Student: The target is an archaeal protein containing a TrmB transcription regulator N-terminal domain: MDSKIENDLISEIHLNPIQTKVYLLVTCYGKMTPQTISEKLKISLDDAHTAAKDLMNLGAFIDISETEFEAMHPRFTVVNMYRRMCERENIEFKRNKIVDSIGVILEKPYDDARTK

The starting binder is a nanobody: DVQLVESGGGLVQAGGSLRLSCAASGFTLDDYDMYWGRQAPGKGREWVSGIQDLEDIIAYASSVKGRFTISRDNAKNTLYLQMNNLKPEDTALYYCARLGLYPTKYSDIYYWGQGTQVTVSS

This is the structural model for those sequences.
Amino acid sequence: MDSKIENDLISEIHLNPIQTKVYLLVTCYGKMTPQTISEKLKISLDDAHTAAKDLMNLGAFIDISETEFEAMHPRFTVVNMYRRMCERENIEFKRNKIVDSIGVILEKPYDDARTK
Amino acid sequence: DVQLVESGGGLVQAGGSLRLSCAASGFTLDDYDMYWGRQAPGKGREWVSGIQDLEDIIAYASSVKGRFTISRDNAKNTLYLQMNNLKPEDTALYYCARLGLYPTKYSDIYYWGQGTQVTVSS
Repeated sequence: MDSKIENDLISEIHLNPIQTKVYLLVTCYGKMTPQTISEKLKISLDDAHTAAKDLMNLGAFIDISETEFEAMHPRFTVVNMYRRMCERENIEFKRNKIVDSIGVILEKPYDDARTK
Repeated sequence: DVQLVESGGGLVQAGGSLRLSCAASGFTLDDYDMYWGRQAPGKGREWVSGIQDLEDIIAYASSVKGRFTISRDNAKNTLYLQMNNLKPEDTALYYCARLGLYPTKYSDIYYWGQGTQVTVSS
């Protein structure tokens, strides 16, 4: 199941593998520093920080301080990222059911990580 | 010039309601993804609610779902946040933001208003 969501993010939205893992980590577990991302994914701090900033540029993350990033709601962010991919690659932006379904699937883990 | 001006904040007792407004100028609000954020003193920024230029996509942070409603009035070029059943935890500076369409640099992604203070007393 996690593999399918990762594959869909790469195939439909054209995220790279590191961006995909960082997006899912923060979306499903809550706000993080690049240091925490680096530790959990076993990637360099530079790669974690670069991916987090890339995801801000794609309309998925916001910075909540100089060092901490948070994901916006996944039903919002998957469409943001898809729209920017369409603009970048000269694809007509339309509703994409695969992209929408990613946002629906991620809604519960997103809410669970931020409730309580 | 792009400007976002928030208003409607104030002091309110717990359980009360407020409606925030975000007047946009320099662009057509309906053409952009918009959101409300908030920041309490000494805490990081929190995304509260967003509305996309697609008709059906509205989302809320879990902490406000069921209590807050985002909307917009295209004739007035104004974004709204209706806040009901307010809690002391909702005390914050509330600001609206527009996502940028040309993400070449960090600073190019967001345009912010100055914010409007909401203070909820018990």

Where does it sit?

Tutor: Numbering each chain sequentially, it covers a hydrophobic target patch around Met72 and Phe76, bordered by charged residues such as Asp63 and Arg83. Every structure and binding outcome here is a computed prediction, not a measurement.

Student: The first trial puts alanine in place of Ile51, tyrosine in place of Asp56 and valine in place of Ile109. What happens to binding?

Tutor: Predicted binding is about unchanged, so the start remains the parent, our running best. Position 56 in CDR2 loses its salt bridge to target Arg95, and position 109 in CDR3 keeps target Asn57 but loses Met56. Position 51 only grazes target Phe76 either way. New contacts from binder Tyr35 and Tyr110 may compensate.

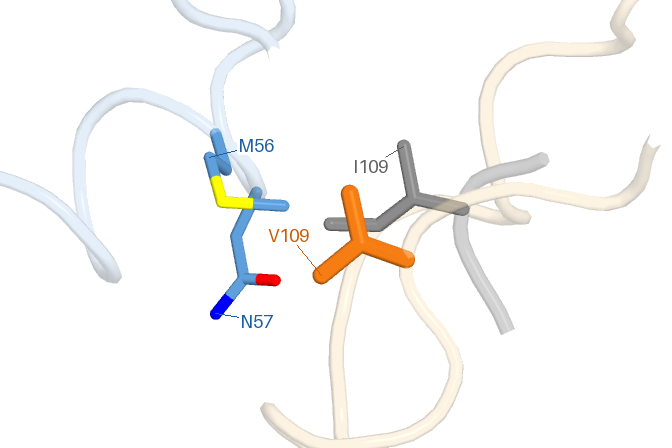
Valine (new, orange) in place of Ile109 (old, gray), with target Met56 and Asn57 (blue). In every panel, a dashed line is a polar contact in that particular model; the discussion ignores those that don't recur across predictions.

Student: Would leucine in place of Met34 make a stronger or weaker candidate?

Tutor: Stronger, by prediction, and it becomes the parent. Both CDR1 side chains merely brush target Phe76. Elsewhere, binder Leu101 gains contact with target Arg83 while other CDR3 packing is lost, so the contacts offer no clear explanation.

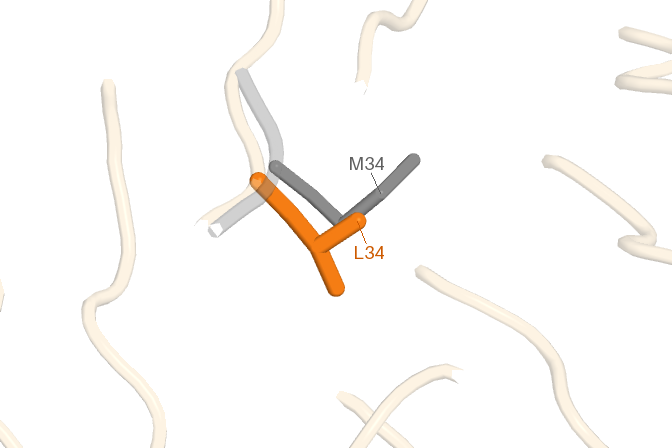
Leucine in place of Met34, with no target residue close enough to draw.

Student: Would tyrosine in place of Gly50, phenylalanine in place of Ile51 and asparagine in place of Tyr102 strengthen the grip?

Tutor: No, the predicted grip is far weaker. In the parent, positions 50 and 51 skim target Phe76, and Tyr102 rests on target Glu87. The variant cannot be placed reliably, so crowding by the new CDR2 rings is only a guess.

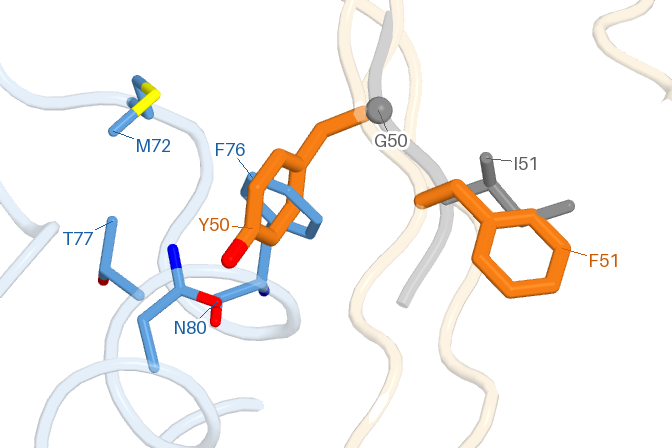
Tyrosine in place of Gly50 and phenylalanine in place of Ile51, overlaid on the parent's pose near target Met72, Phe76, Thr77 and Asn80.

Student: What does valine in place of Tyr106 do to binding?

Tutor: Essentially nothing, by prediction, so the parent stays. Neither side chain at this CDR3 position holds a lasting target contact.

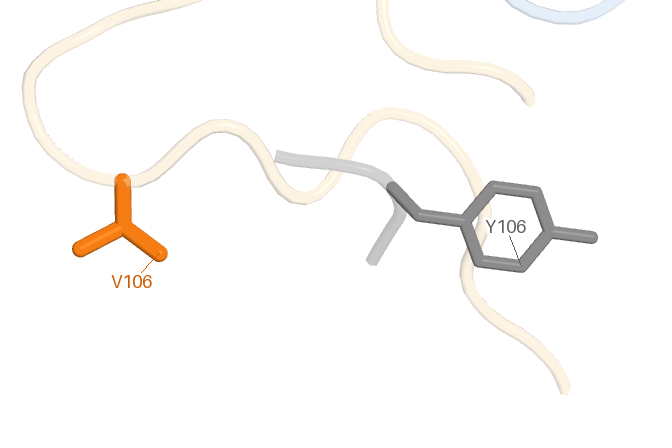
Valine in place of Tyr106, with the parent overlaid on the new pose and no target residue nearby.

Student: Is a variant with leucine in place of Glu55, aspartate in place of Tyr102 and lysine in place of Ser107 stronger or weaker?

Tutor: It is predicted to be far stronger, and becomes the parent. Glu55 has no steady partner, whereas Leu55 in CDR2 lies against target Phe93, Lys94 and Arg95, its backbone hydrogen-bonding to Arg95. Leucine suits an aromatic ring and the hydrocarbon stems of basic residues. In CDR3, position 102 releases target Glu87 and position 107 stays unengaged. Leu55 is the likeliest contributor, though this trial cannot isolate it.

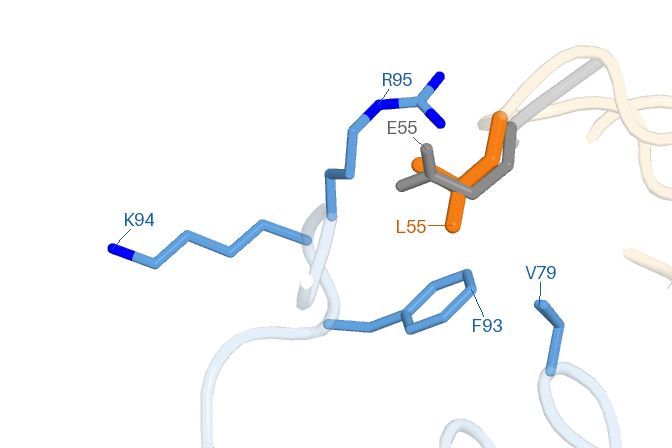
Leucine in place of Glu55, with target Val79, Phe93, Lys94 and Arg95.

Student: Would phenylalanine in place of Leu54 tighten the hold?

Tutor: No, it weakens predicted binding. Both CDR2 residues lean on target Phe93, so the contacts leave this unexplained.

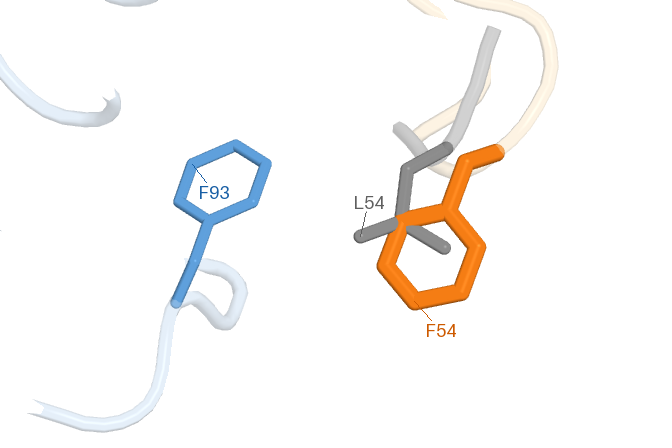
Phenylalanine in place of Leu54, with target Phe93.

Student: What consequence does aspartate in place of Leu101 have?

Tutor: Modelled binding becomes far weaker. This CDR3 leucine lies along target Arg83, while aspartate scarcely reaches Arg84, and binder Asp33 loses its salt bridge to that residue. Nonpolar bulk apparently serves better here than opposite charge.

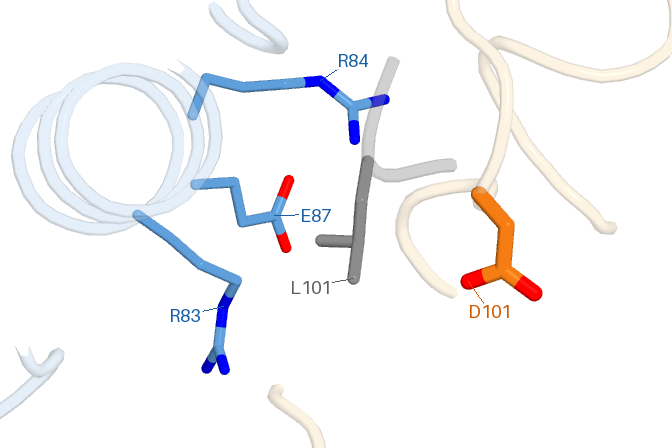
Aspartate in place of Leu101, with target Arg83, Arg84 and Glu87.

Student: Would aspartate in place of Leu55 be stronger or weaker?

Tutor: Far weaker, the prediction suggests. Aspartate forms a salt bridge with target Arg95 but gives up leucine's backbone hydrogen bond and its packing across target Phe93, Lys94 and Arg95. This single substitution supports Leu55's importance.

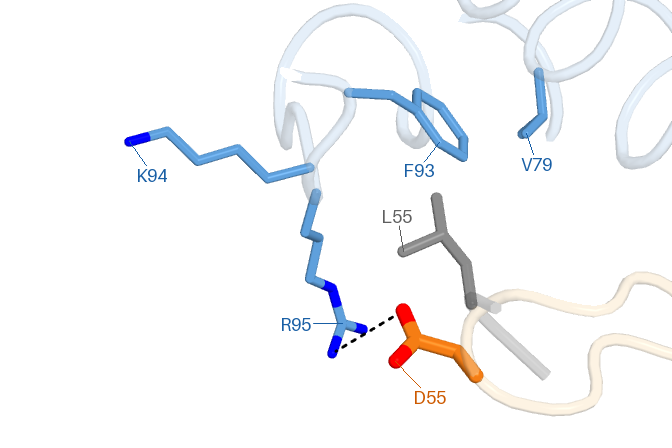
Aspartate in place of Leu55, with target Val79, Phe93, Lys94 and Arg95.

Student: Would arginine in place of Gly100 strengthen the grip?

Tutor: No, the expected grip weakens. The CDR3 backbone still hydrogen-bonds to target Arg84, and the side chain adds no contact. Charge repulsion or lost glycine flexibility might be responsible.

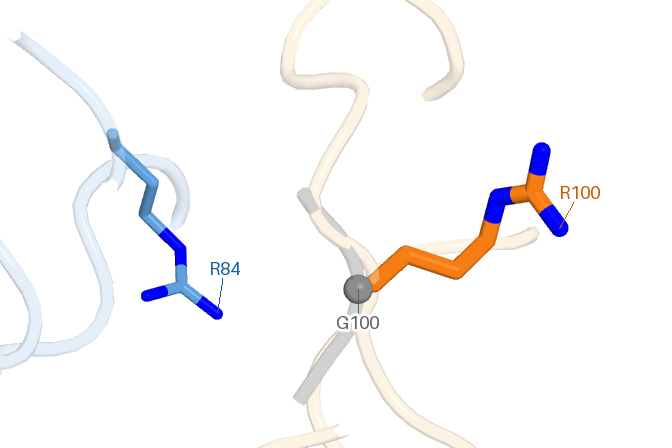
Arginine in place of Gly100, with target Arg84.

Student: How does aspartate in place of Leu99 affect binding?

Tutor: Predicted binding becomes far weaker. This CDR3 leucine touches target Met72 and Phe76, with a backbone hydrogen bond to Arg84. Aspartate trades these for salt bridges to target Arg83 and Arg84, which probably cannot repay uncovering the hydrophobic patch.

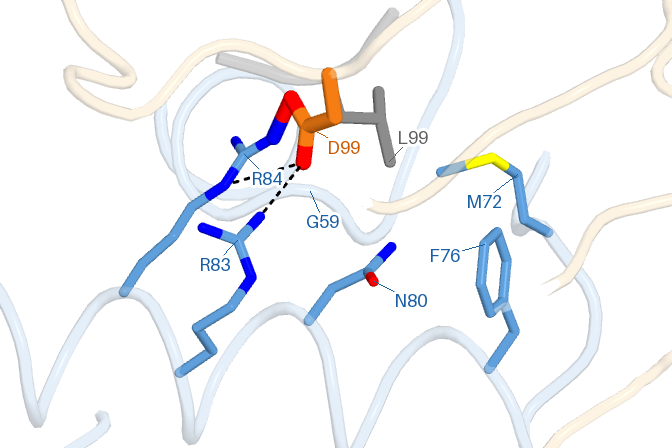
Aspartate in place of Leu99, with target residues including Met72, Phe76, Arg83 and Arg84.

Student: Take phenylalanine in place of Asp33, valine in place of Ile57 and alanine in place of Tyr110. Stronger or weaker?

Tutor: Weaker, as modelled. Position 33 in CDR1 exchanges salt bridges to target Arg83 and Arg84 for packing. Val57 keeps target Val79 and adds Phe76. Ala110 in CDR3 loses tyrosine's hydrogen bonds to the target backbone at Met56 and Phe61. Either polar loss could matter.

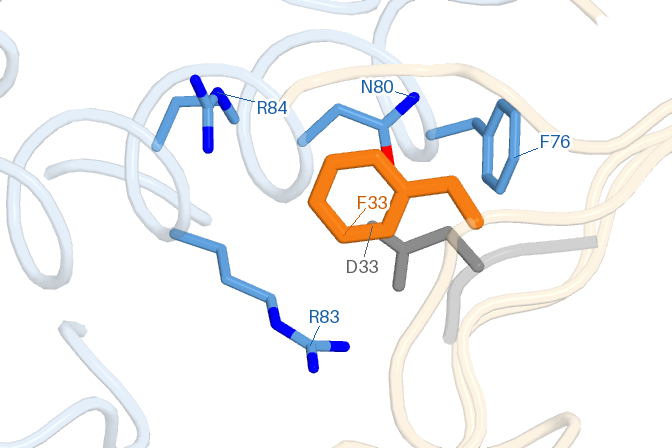
Phenylalanine in place of Asp33, with target Phe76, Asn80, Arg83 and Arg84.

Student: Would glycine in place of Pro103 improve the hold?

Tutor: No, computed binding weakens. Proline just grazes target Asn57 and Arg88, and glycine only Asn57. Such faint contacts explain little; proline may instead stiffen CDR3.

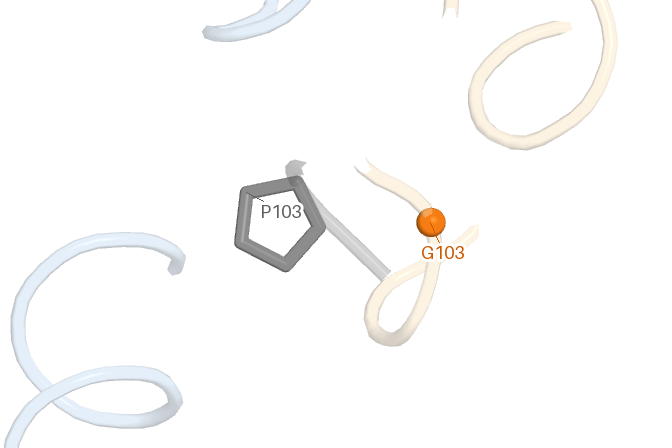
Glycine in place of Pro103, with the parent overlaid on the new pose and no target residue close enough to draw.

Student: What follows from histidine in place of the binder's Tyr110?

Tutor: Predicted binding becomes stronger, making this the parent. Like tyrosine, histidine rests against target Met56 and hydrogen-bonds to the backbone of Met56 and Phe61. The smaller ring may fit better, but the contacts show no difference.

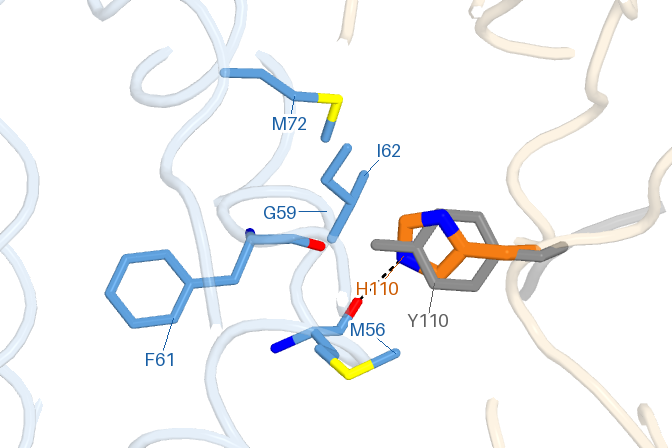
Histidine in place of Tyr110, with target Met56, Gly59, Phe61, Ile62 and Met72.

Student: Would tyrosine in place of Leu55, glutamate in place of Ile57 and aspartate in place of Leu101 give a stronger or weaker candidate?

Tutor: Far weaker, by prediction. Tyr55 keeps leucine's packing partners and adds target Val79, while Glu57 leaves Val79 for a salt bridge to target Arg75. Asp101 loses packing against target Arg83 and Glu87 and brings like charge near Glu87. That substitution is costly alone, so the others cannot be judged.

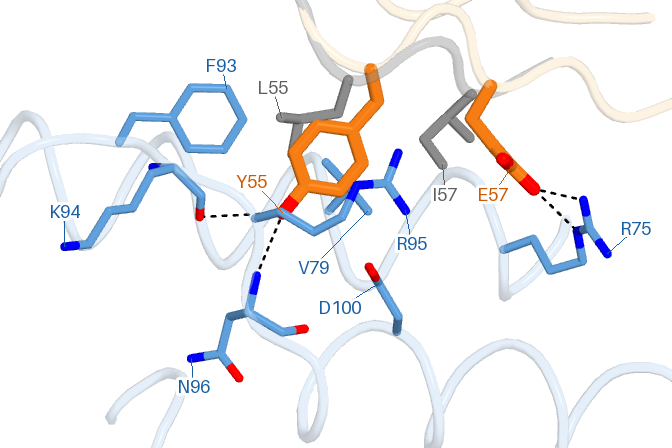
Tyrosine in place of Leu55 and glutamate in place of Ile57, with target residues including Arg75, Val79, Phe93 and Arg95.

Student: Would phenylalanine in place of Tyr35, tyrosine in place of Gln52 and arginine in place of Leu55 strengthen binding?

Tutor: No, predicted binding is far weaker, with no dependable placement. In the parent, Tyr35 covers target Ile62, Met72 and Phe76, and Gln52 meets target Val79 and Phe93. Arg55 might repel target Lys94 and Arg95, leucine's partners, but the effects cannot be separated.

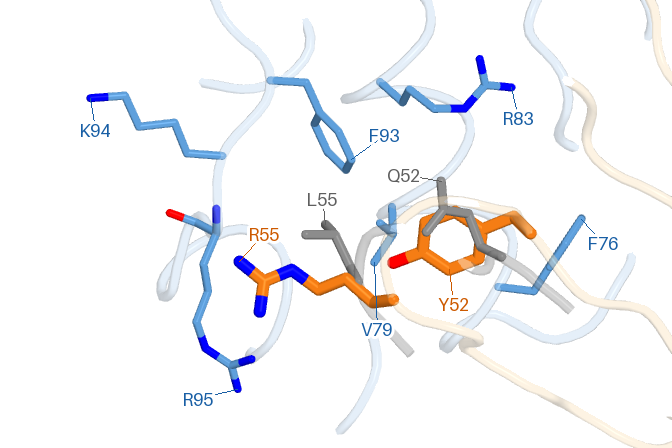
Tyrosine in place of Gln52 and arginine in place of Leu55, with target residues including Val79, Phe93, Lys94 and Arg95.

Student: What happens with aspartate in place of Tyr32, glutamine in place of Gly50 and valine in place of Ile109?

Tutor: Modelled binding becomes far weaker. Position 32 still skims target Arg83, and position 109 keeps target Asn57. Gln50 presses on target Phe76 and hydrogen-bonds to Asn80, while binder Asp33 and Tyr35 lose Phe76. Filling glycine's space may displace its neighbours, though no trial isolates this.

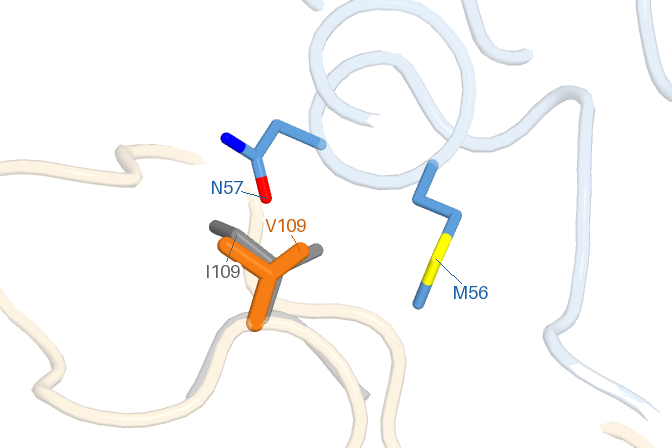
Valine in place of Ile109, with target Met56 and Asn57.

Student: Which design is best overall?

Tutor: The one carrying Leu34, Leu55, Asp102, Lys107 and His110, predicted to bind far better than the start, with a confidently modelled interface: DVQLVESGGGLVQAGGSLRLSCAASGFTLDDYDLYWGRQAPGKGREWVSGIQDLLDIIAYASSVKGRFTISRDNAKNTLYLQMNNLKPEDTALYYCARLGLDPTKYKDIHYWGQGTQVTVSS

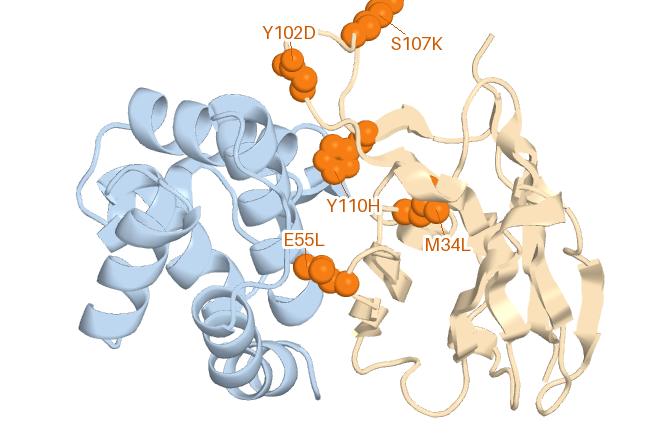
The final complex, with the target pale blue, the binder pale orange and side chains differing from the start as orange spheres.

Student: What does this target want from a binder?

Tutor: The predictions favor nonpolar packing, even beside charges: binder Leu55 against target Phe93 through Arg95, Leu54 against Phe93, Leu99 against Phe76 and Leu101 along Arg83. Binder Tyr35 and Trp47 cover the central patch, and position 110 favors a hydrogen-bonding ring, histidine over tyrosine. The best design also keeps salt bridges from binder Asp33 to target Arg83 and Arg84, and from framework Arg45 and Lys65 to the target's acidic residues.

They also favor keeping binder Leu34, Gly100, Pro103 and, less certainly, Gly50. Above all, they disfavor aspartate at binder positions 55, 99 and 101, however inviting the nearby arginines look.